How can a binder grip a surface where charged arginines crowd around patches of hydrophobic side chains? That is the problem posed by this site on an ester cyclase from Amycolatopsis methanolica.

Target sequence: MRPRRGHRNRPLPGRRARRAEAERQFAGFFRAFRDYRVRADYLRTAGDLVVGAGTISATMRGALAGIEPTGKSFELPFACHWQVHDGLIAHERFFFDFHWMCEQLGLSTDEAGKRFTEWREVA

Starting binder, a 91-residue minibinder: EKRSFDSFVEKILSSKDDEKRDELNEKLAQFLMTLLYELGRVTVKAIRVAMDFMNAASDKNSDKLRKAFEKLKKIFSDEILEEALDIVNRI

Predicted complex (target, then binder):
Amino acid sequence: MRPRRGHRNRPLPGRRARRAEAERQFAGFFRAFRDYRVRADYLRTAGDLVVGAGTISATMRGALAGIEPTGKSFELPFACHWQVHDGLIAHERFFFDFHWMCEQLGLSTDEAGKRFTEWREVA
Amino acid sequence: EKRSFDSFVEKILSSKDDEKRDELNEKLAQFLMTLLYELGRVTVKAIRVAMDFMNAASDKNSDKLRKAFEKLKKIFSDEILEEALDIVNRI
Repeated sequence: MRPRRGHRNRPLPGRRARRAEAERQFAGFFRAFRDYRVRADYLRTAGDLVVGAGTISATMRGALAGIEPTGKSFELPFACHWQVHDGLIAHERFFFDFHWMCEQLGLSTDEAGKRFTEWREVA
Repeated sequence: EKRSFDSFVEKILSSKDDEKRDELNEKLAQFLMTLLYELGRVTVKAIRVAMDFMNAASDKNSDKLRKAFEKLKKIFSDEILEEALDIVNRI
């Protein structure tokens, strides 16, 4: 069974676990993609949900999930959701075309998908 | 007196070494996550400014970074900003 891209269905961790996971993921991502940019076309609220969409781009200059940097860049549309409870982020979902990203970066989608999934579960 | 948050931002603004810059960007990411997940009151405005901050740091653009820093100070109290940095400095 192949991993699903841009959306994951797993139990929600507690707030401290979500913070630690988010911190680890952001730190690793920025190390690989030092010029990461996000441009939001919109950000809106719907009750306790913040939703947005726009464009993300970066260049792979560092290793991530055991994959050596390719020096190539991606530019993609994205969408995101933040659930906010008591003024704090309770949950975040971030959606983009993973296959399109891998094509732009010069990576095998299947191999990168396996490695990124394993990296997010452990690292 | 100059606050530790002001010093933190000045370190990022003045960094020229790629290795040091990567360390500071990593700490910046930790700082922003602490603000959004643990301490701060999250609004659309706070999220947009956090994105501006990340973009400015990634672009190595001192003017954009300074502007994002000022916007962040308008959204979060000095107490919250210092607490977030204090937590990150213990990591």

All structures here are computer models, and their binding outcomes are predicted rather than measured. Each mutant is made from the incumbent, the best design so far, and compared with it. Residues written like W82 belong to the target; binder residues go by position.

## Position 42

What happens with V to F at position 42, in the loop between binder helices 2 and 3?

Result: The mutant is expected to be a stronger binder and becomes the incumbent. Like valine, phenylalanine touches V84 and I89 and forms a backbone hydrogen bond with G87. Its ring also reaches W82, probably filling this hydrophobic patch more fully.

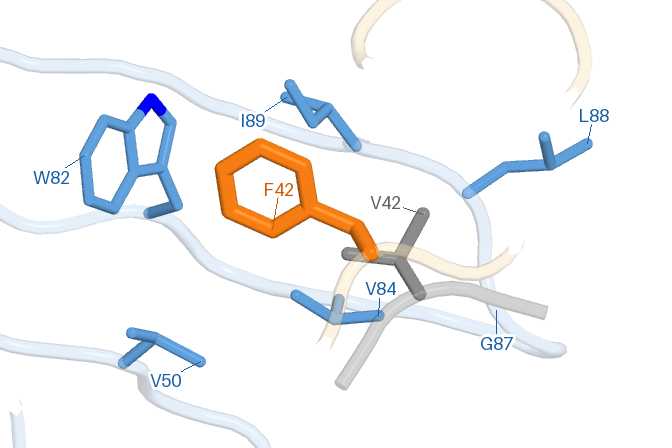
V to F at position 42 near W82, V84 and I89, with the old side chain gray, the new orange and target residues blue. These views use one predicted model apiece and draw its polar contacts as dashes; the text goes by what most predictions agree on, which may be fewer bonds.

## Position 26

How does E to M at position 26, in helix 2, fare?

Result: Predicted binding is about the same, so the incumbent stays. Glutamate lies against F30 and forms a salt bridge with R31. Methionine keeps only packing against R31, which suggests that the charge pair is dispensable.

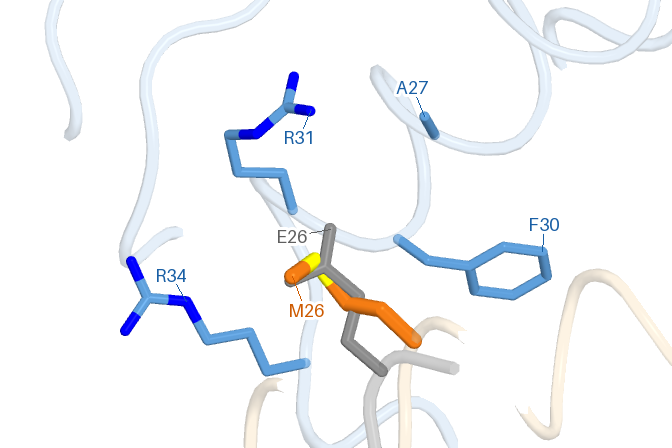
E to M at position 26, beside F30 and R31.

## Position 37

What about Y to R at position 37, also in helix 2?

Result: A much stronger binder is expected, and the replacement is kept. Tyrosine contacts F26 and I89 and hydrogen-bonds to E92. Arginine retains both hydrophobic contacts and forms a salt bridge with E92. A long stem with a positive tip seems well suited to an acid bordered by nonpolar residues.

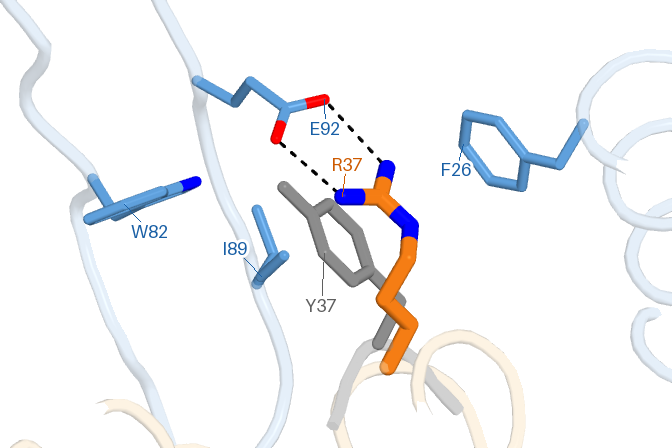
Y to R at position 37, with F26, I89 and E92.

## Position 29

What follows from A to L at position 29, in helix 2?

Result: This mutant is expected to be a stronger binder and takes over as incumbent. Alanine touches only F30, while leucine extends to R34 as well. The binder's asparagine at position 25 also gains a hydrogen bond to the R34 backbone, so a closer local fit is a plausible cause.

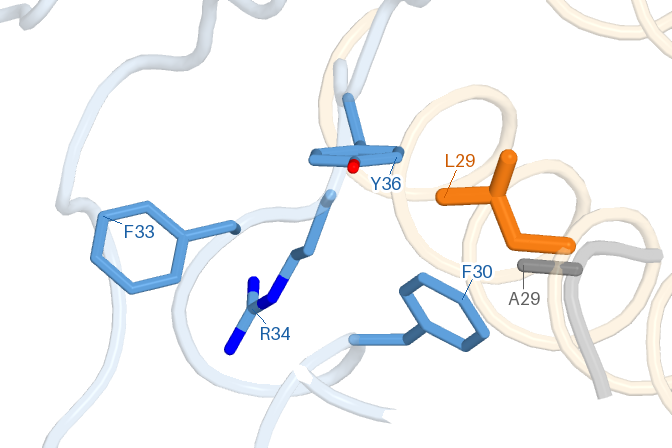
A to L at position 29, near F30 and R34.

## Position 38

What does E to D at position 38, late in helix 2, do?

Result: The prediction is a much weaker binder, and glutamate stays. Both acids rest against R19, and aspartate even adds a salt bridge to it. But the binder shifts, and positions 25 and 29 lose R34. The shorter side chain may pair with R19 at the expense of the wider fit.

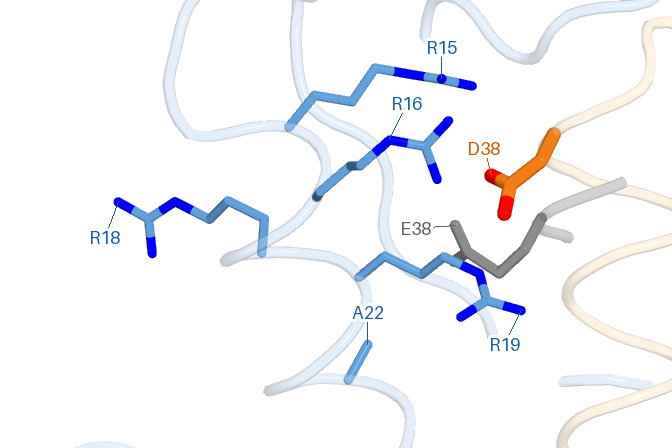
E to D at position 38, with R15, R16 and R19.

## Position 26 again

How does E to K at position 26 compare?

Result: It is expected to be a far weaker binder and is discarded. The binder moves, and lysine touches A27 instead of F30 and R31. Since neutral methionine is tolerated, repulsion from R31 is a likelier explanation than the missing salt bridge.

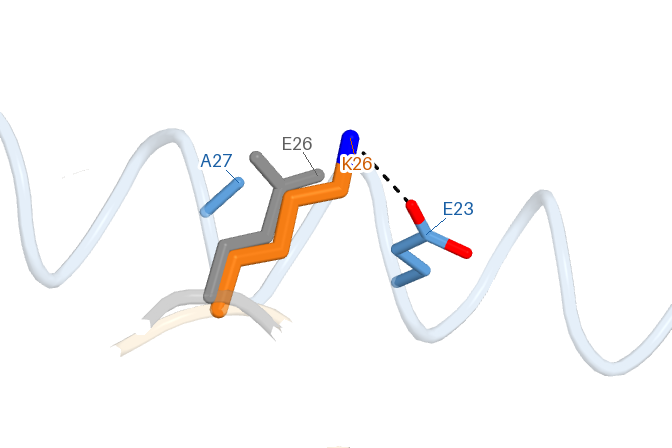
E to K at position 26 near E23 and A27, with the old binder laid onto the new pose.

## Position 58

What comes of S to L at position 58, in helix 3?

Result: No real change in binding is expected, and serine is retained. Leucine preserves the contacts with D35 and R37 but loses the hydrogen bonds to Y36 and R37. Those bonds appear not to be essential.

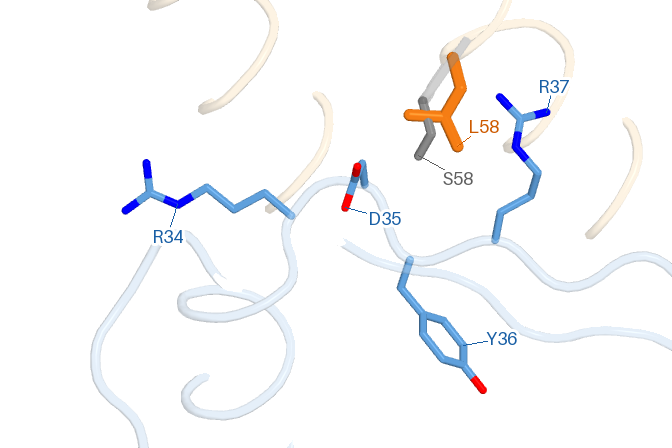
S to L at position 58, beside D35, Y36 and R37.

## Position 51

What is the effect of M to Q at position 51, in helix 3?

Result: A far weaker binder is predicted, so the incumbent stands. Methionine nestles against V38 and A40. The mutant cannot be placed reliably on the target, so its contacts are unknown, but a polar amide probably suits this nonpolar spot poorly.

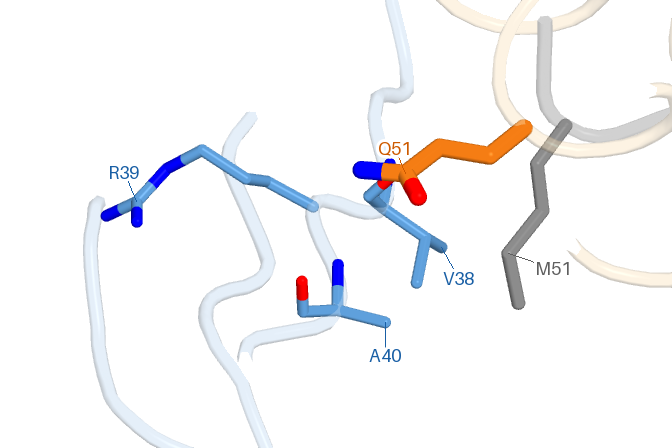
M to Q at position 51, near V38 and A40.

## Position 22

How does D to E at position 22, in helix 2, turn out?

Result: The mutant is expected to be a weaker binder and is dropped. Aspartate forms a salt bridge with R61, while glutamate reaches both R61 and R34. These contacts do not explain the decline.

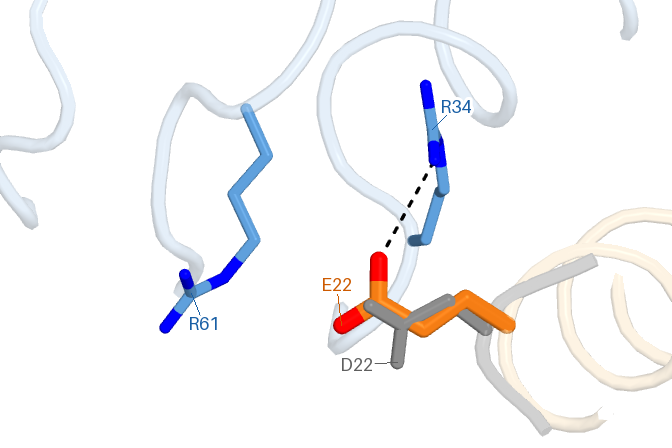
D to E at position 22, with R34 and R61.

## Position 42 again

What happens with F to I at position 42?

Result: Expect a much weaker binder; phenylalanine stays. Isoleucine keeps V84, I89 and the G87 bond but, like valine, misses W82. Neighbouring position 41 also loses its backbone bond to G87. Reaching W82 seems to matter more than hydrophobicity alone.

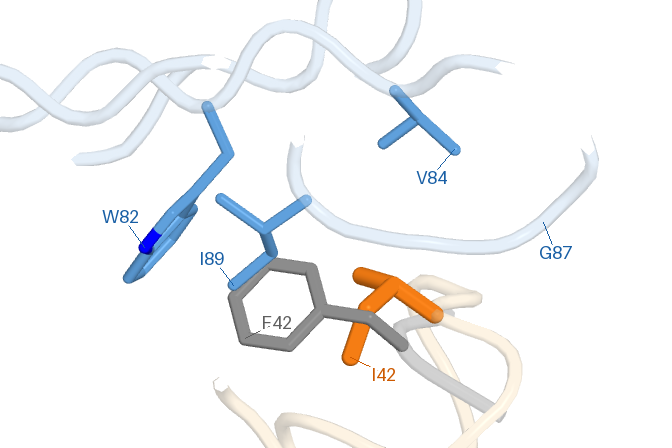
F to I at position 42, with W82, V84 and I89.

## Positions 22, 51 and 87

How do D to K at position 22, M to V at position 51 and I to A at position 87, in helix 5, fare together?

Result: The combination is expected to be a far weaker binder and is rejected. No dependable binding arrangement emerges. Lysine might repel R61, valine might fit V38 and A40 poorly, and alanine might give up a faint contact with R19 and E23, but their effects cannot be separated.

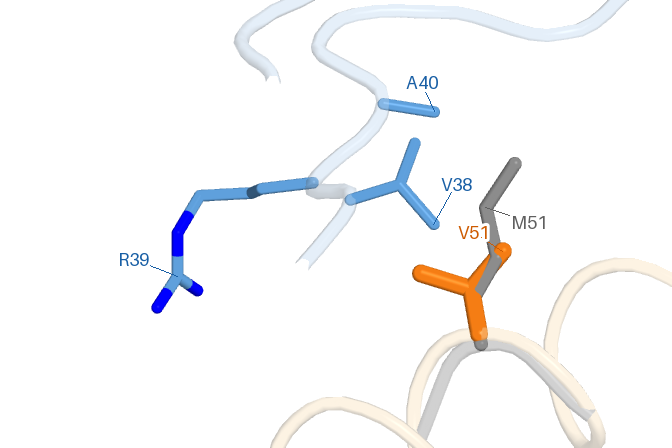
M to V at position 51 near V38 and A40, with the mutant laid onto the earlier design's pose.

## Position 40

What about G to P at position 40, in the loop after helix 2?

Result: Glycine stays, because the mutant is expected to be a much weaker binder. Glycine only grazes D86, G87 and L88, whereas proline presses against L88. Position 25 loses its bond to R34, and position 59 its packing against R37. Proline's rigid ring may distort the loop.

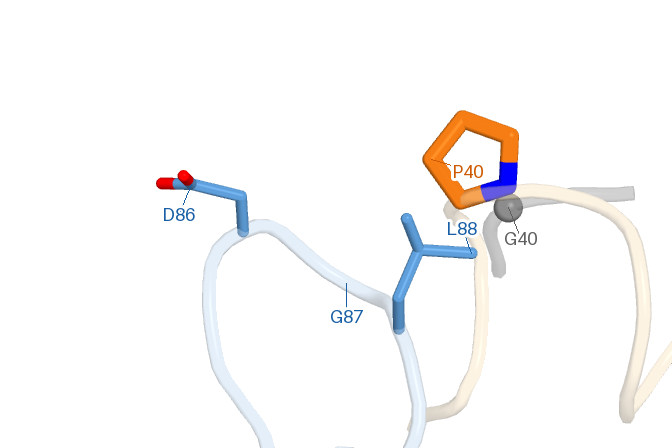
G to P at position 40, beside D86, G87 and L88.

## Positions 37, 41 and 42

What follows from R to E at position 37, R to G at position 41 and F to A at position 42?

Result: This mutant is predicted to be a far weaker binder and is set aside. The binder shifts, position 37 loses F26 and its E92 salt bridge, and position 42 loses W82, though the backbone bonds to G87 survive. Both losses fit the earlier mutants, but no single replacement can be blamed.

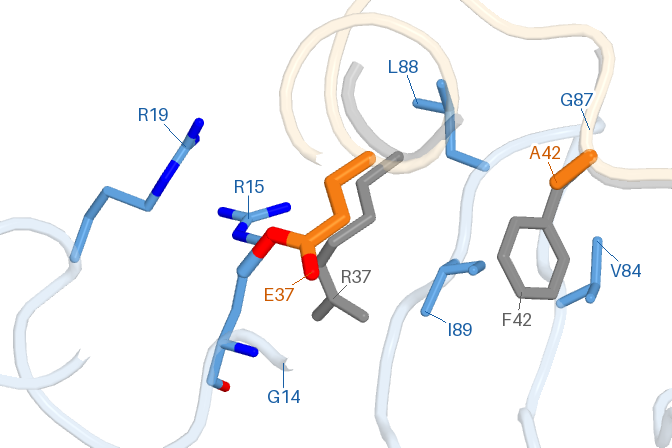
R to E at position 37 and F to A at position 42 near R15, V84 and I89, with the old binder laid onto the new pose.

## Position 58 again

What does S to Q at position 58 bring?

Result: A weaker binder is expected, leaving the incumbent unchanged. Glutamine keeps serine's packing and its bond to the Y36 backbone but loses the bond to R37. Leucine loses both bonds without penalty, so hydrogen bonding does not account for this outcome.

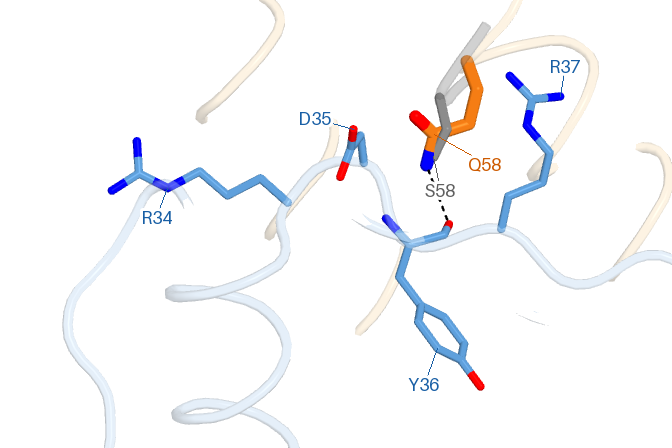
S to Q at position 58, with D35, Y36 and R37.

## Positions 22, 30 and 51

What is the combined effect of D to A at position 22, Q to I at position 30, in helix 2, and M to I at position 51?

Result: The mutant is expected to be a stronger binder, and all three replacements carry forward. Alanine trades the R61 salt bridge for contact with R34. At position 30, isoleucine rests on A27 and F30, giving up F26 and hydrogen bonds to the E23 and A27 backbone. Position 51 keeps V38 but loses A40. Better nonpolar packing may help, though no replacement can be credited alone.

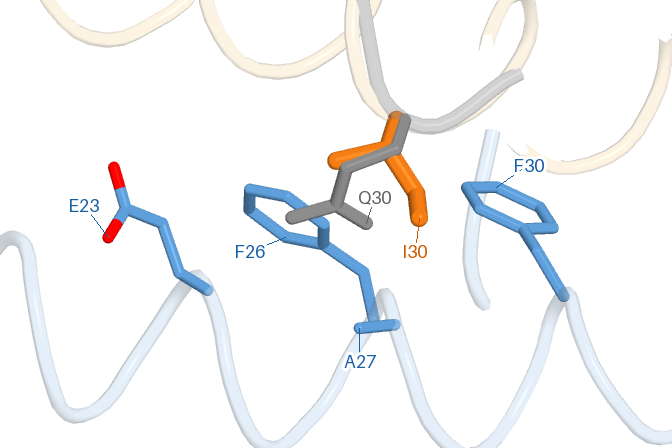
Q to I at position 30, near F26, A27 and F30.

## Position 44

How does V to A at position 44, early in helix 3, fare?

Result: It is expected to be a weaker binder, so valine remains. Valine touches L43 and V50, while alanine touches L43 and R44. Position 38 also loses a salt bridge with R19. Alanine is probably too small to cover the hydrophobic pair.

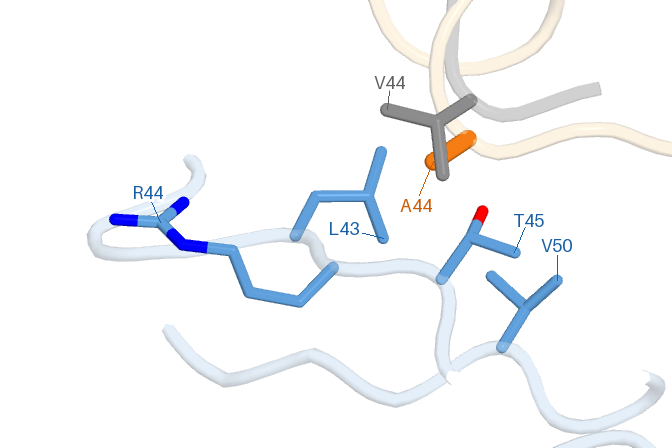
V to A at position 44, with L43, R44 and V50.

## The final design

The best design overall is the last incumbent, expected to be a much stronger binder than the start. It carries new residues at positions 22 (A), 29 (L), 30 (I), 37 (R), 42 (F) and 51 (I).

Final sequence: EKRSFDSFVEKILSSKDDEKRAELNEKLLIFLMTLLRELGRFTVKAIRVAIDFMNAASDKNSDKLRKAFEKLKKIFSDEILEEALDIVNRI

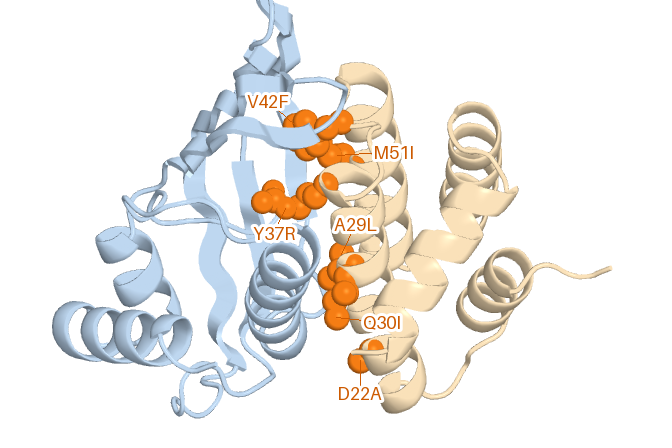
The whole final complex, with the target pale blue, the binder pale orange and side chains that differ from the start as orange spheres.

What does this target want from a binder? The predictions favor arginine at position 37, pairing with E92 beside F26 and I89, and an aromatic ring at position 42 that reaches W82. They also favor hydrophobic side chains at position 29 against F30 and R34, at 44 against L43 and V50, and at 51 against V38. Alanine at 22 and isoleucine at 30 are supported only together with isoleucine at 51.

The models prefer to keep glutamate at position 38 and glycine at 40, while position 26 accepts glutamate or methionine and 58 accepts serine or leucine. They disfavor positive charge facing R31, proline at 40, glutamine at 51 or 58, and smaller side chains at 42 or 44. An extra salt bridge, as at positions 22 and 38, does not guarantee a predicted gain.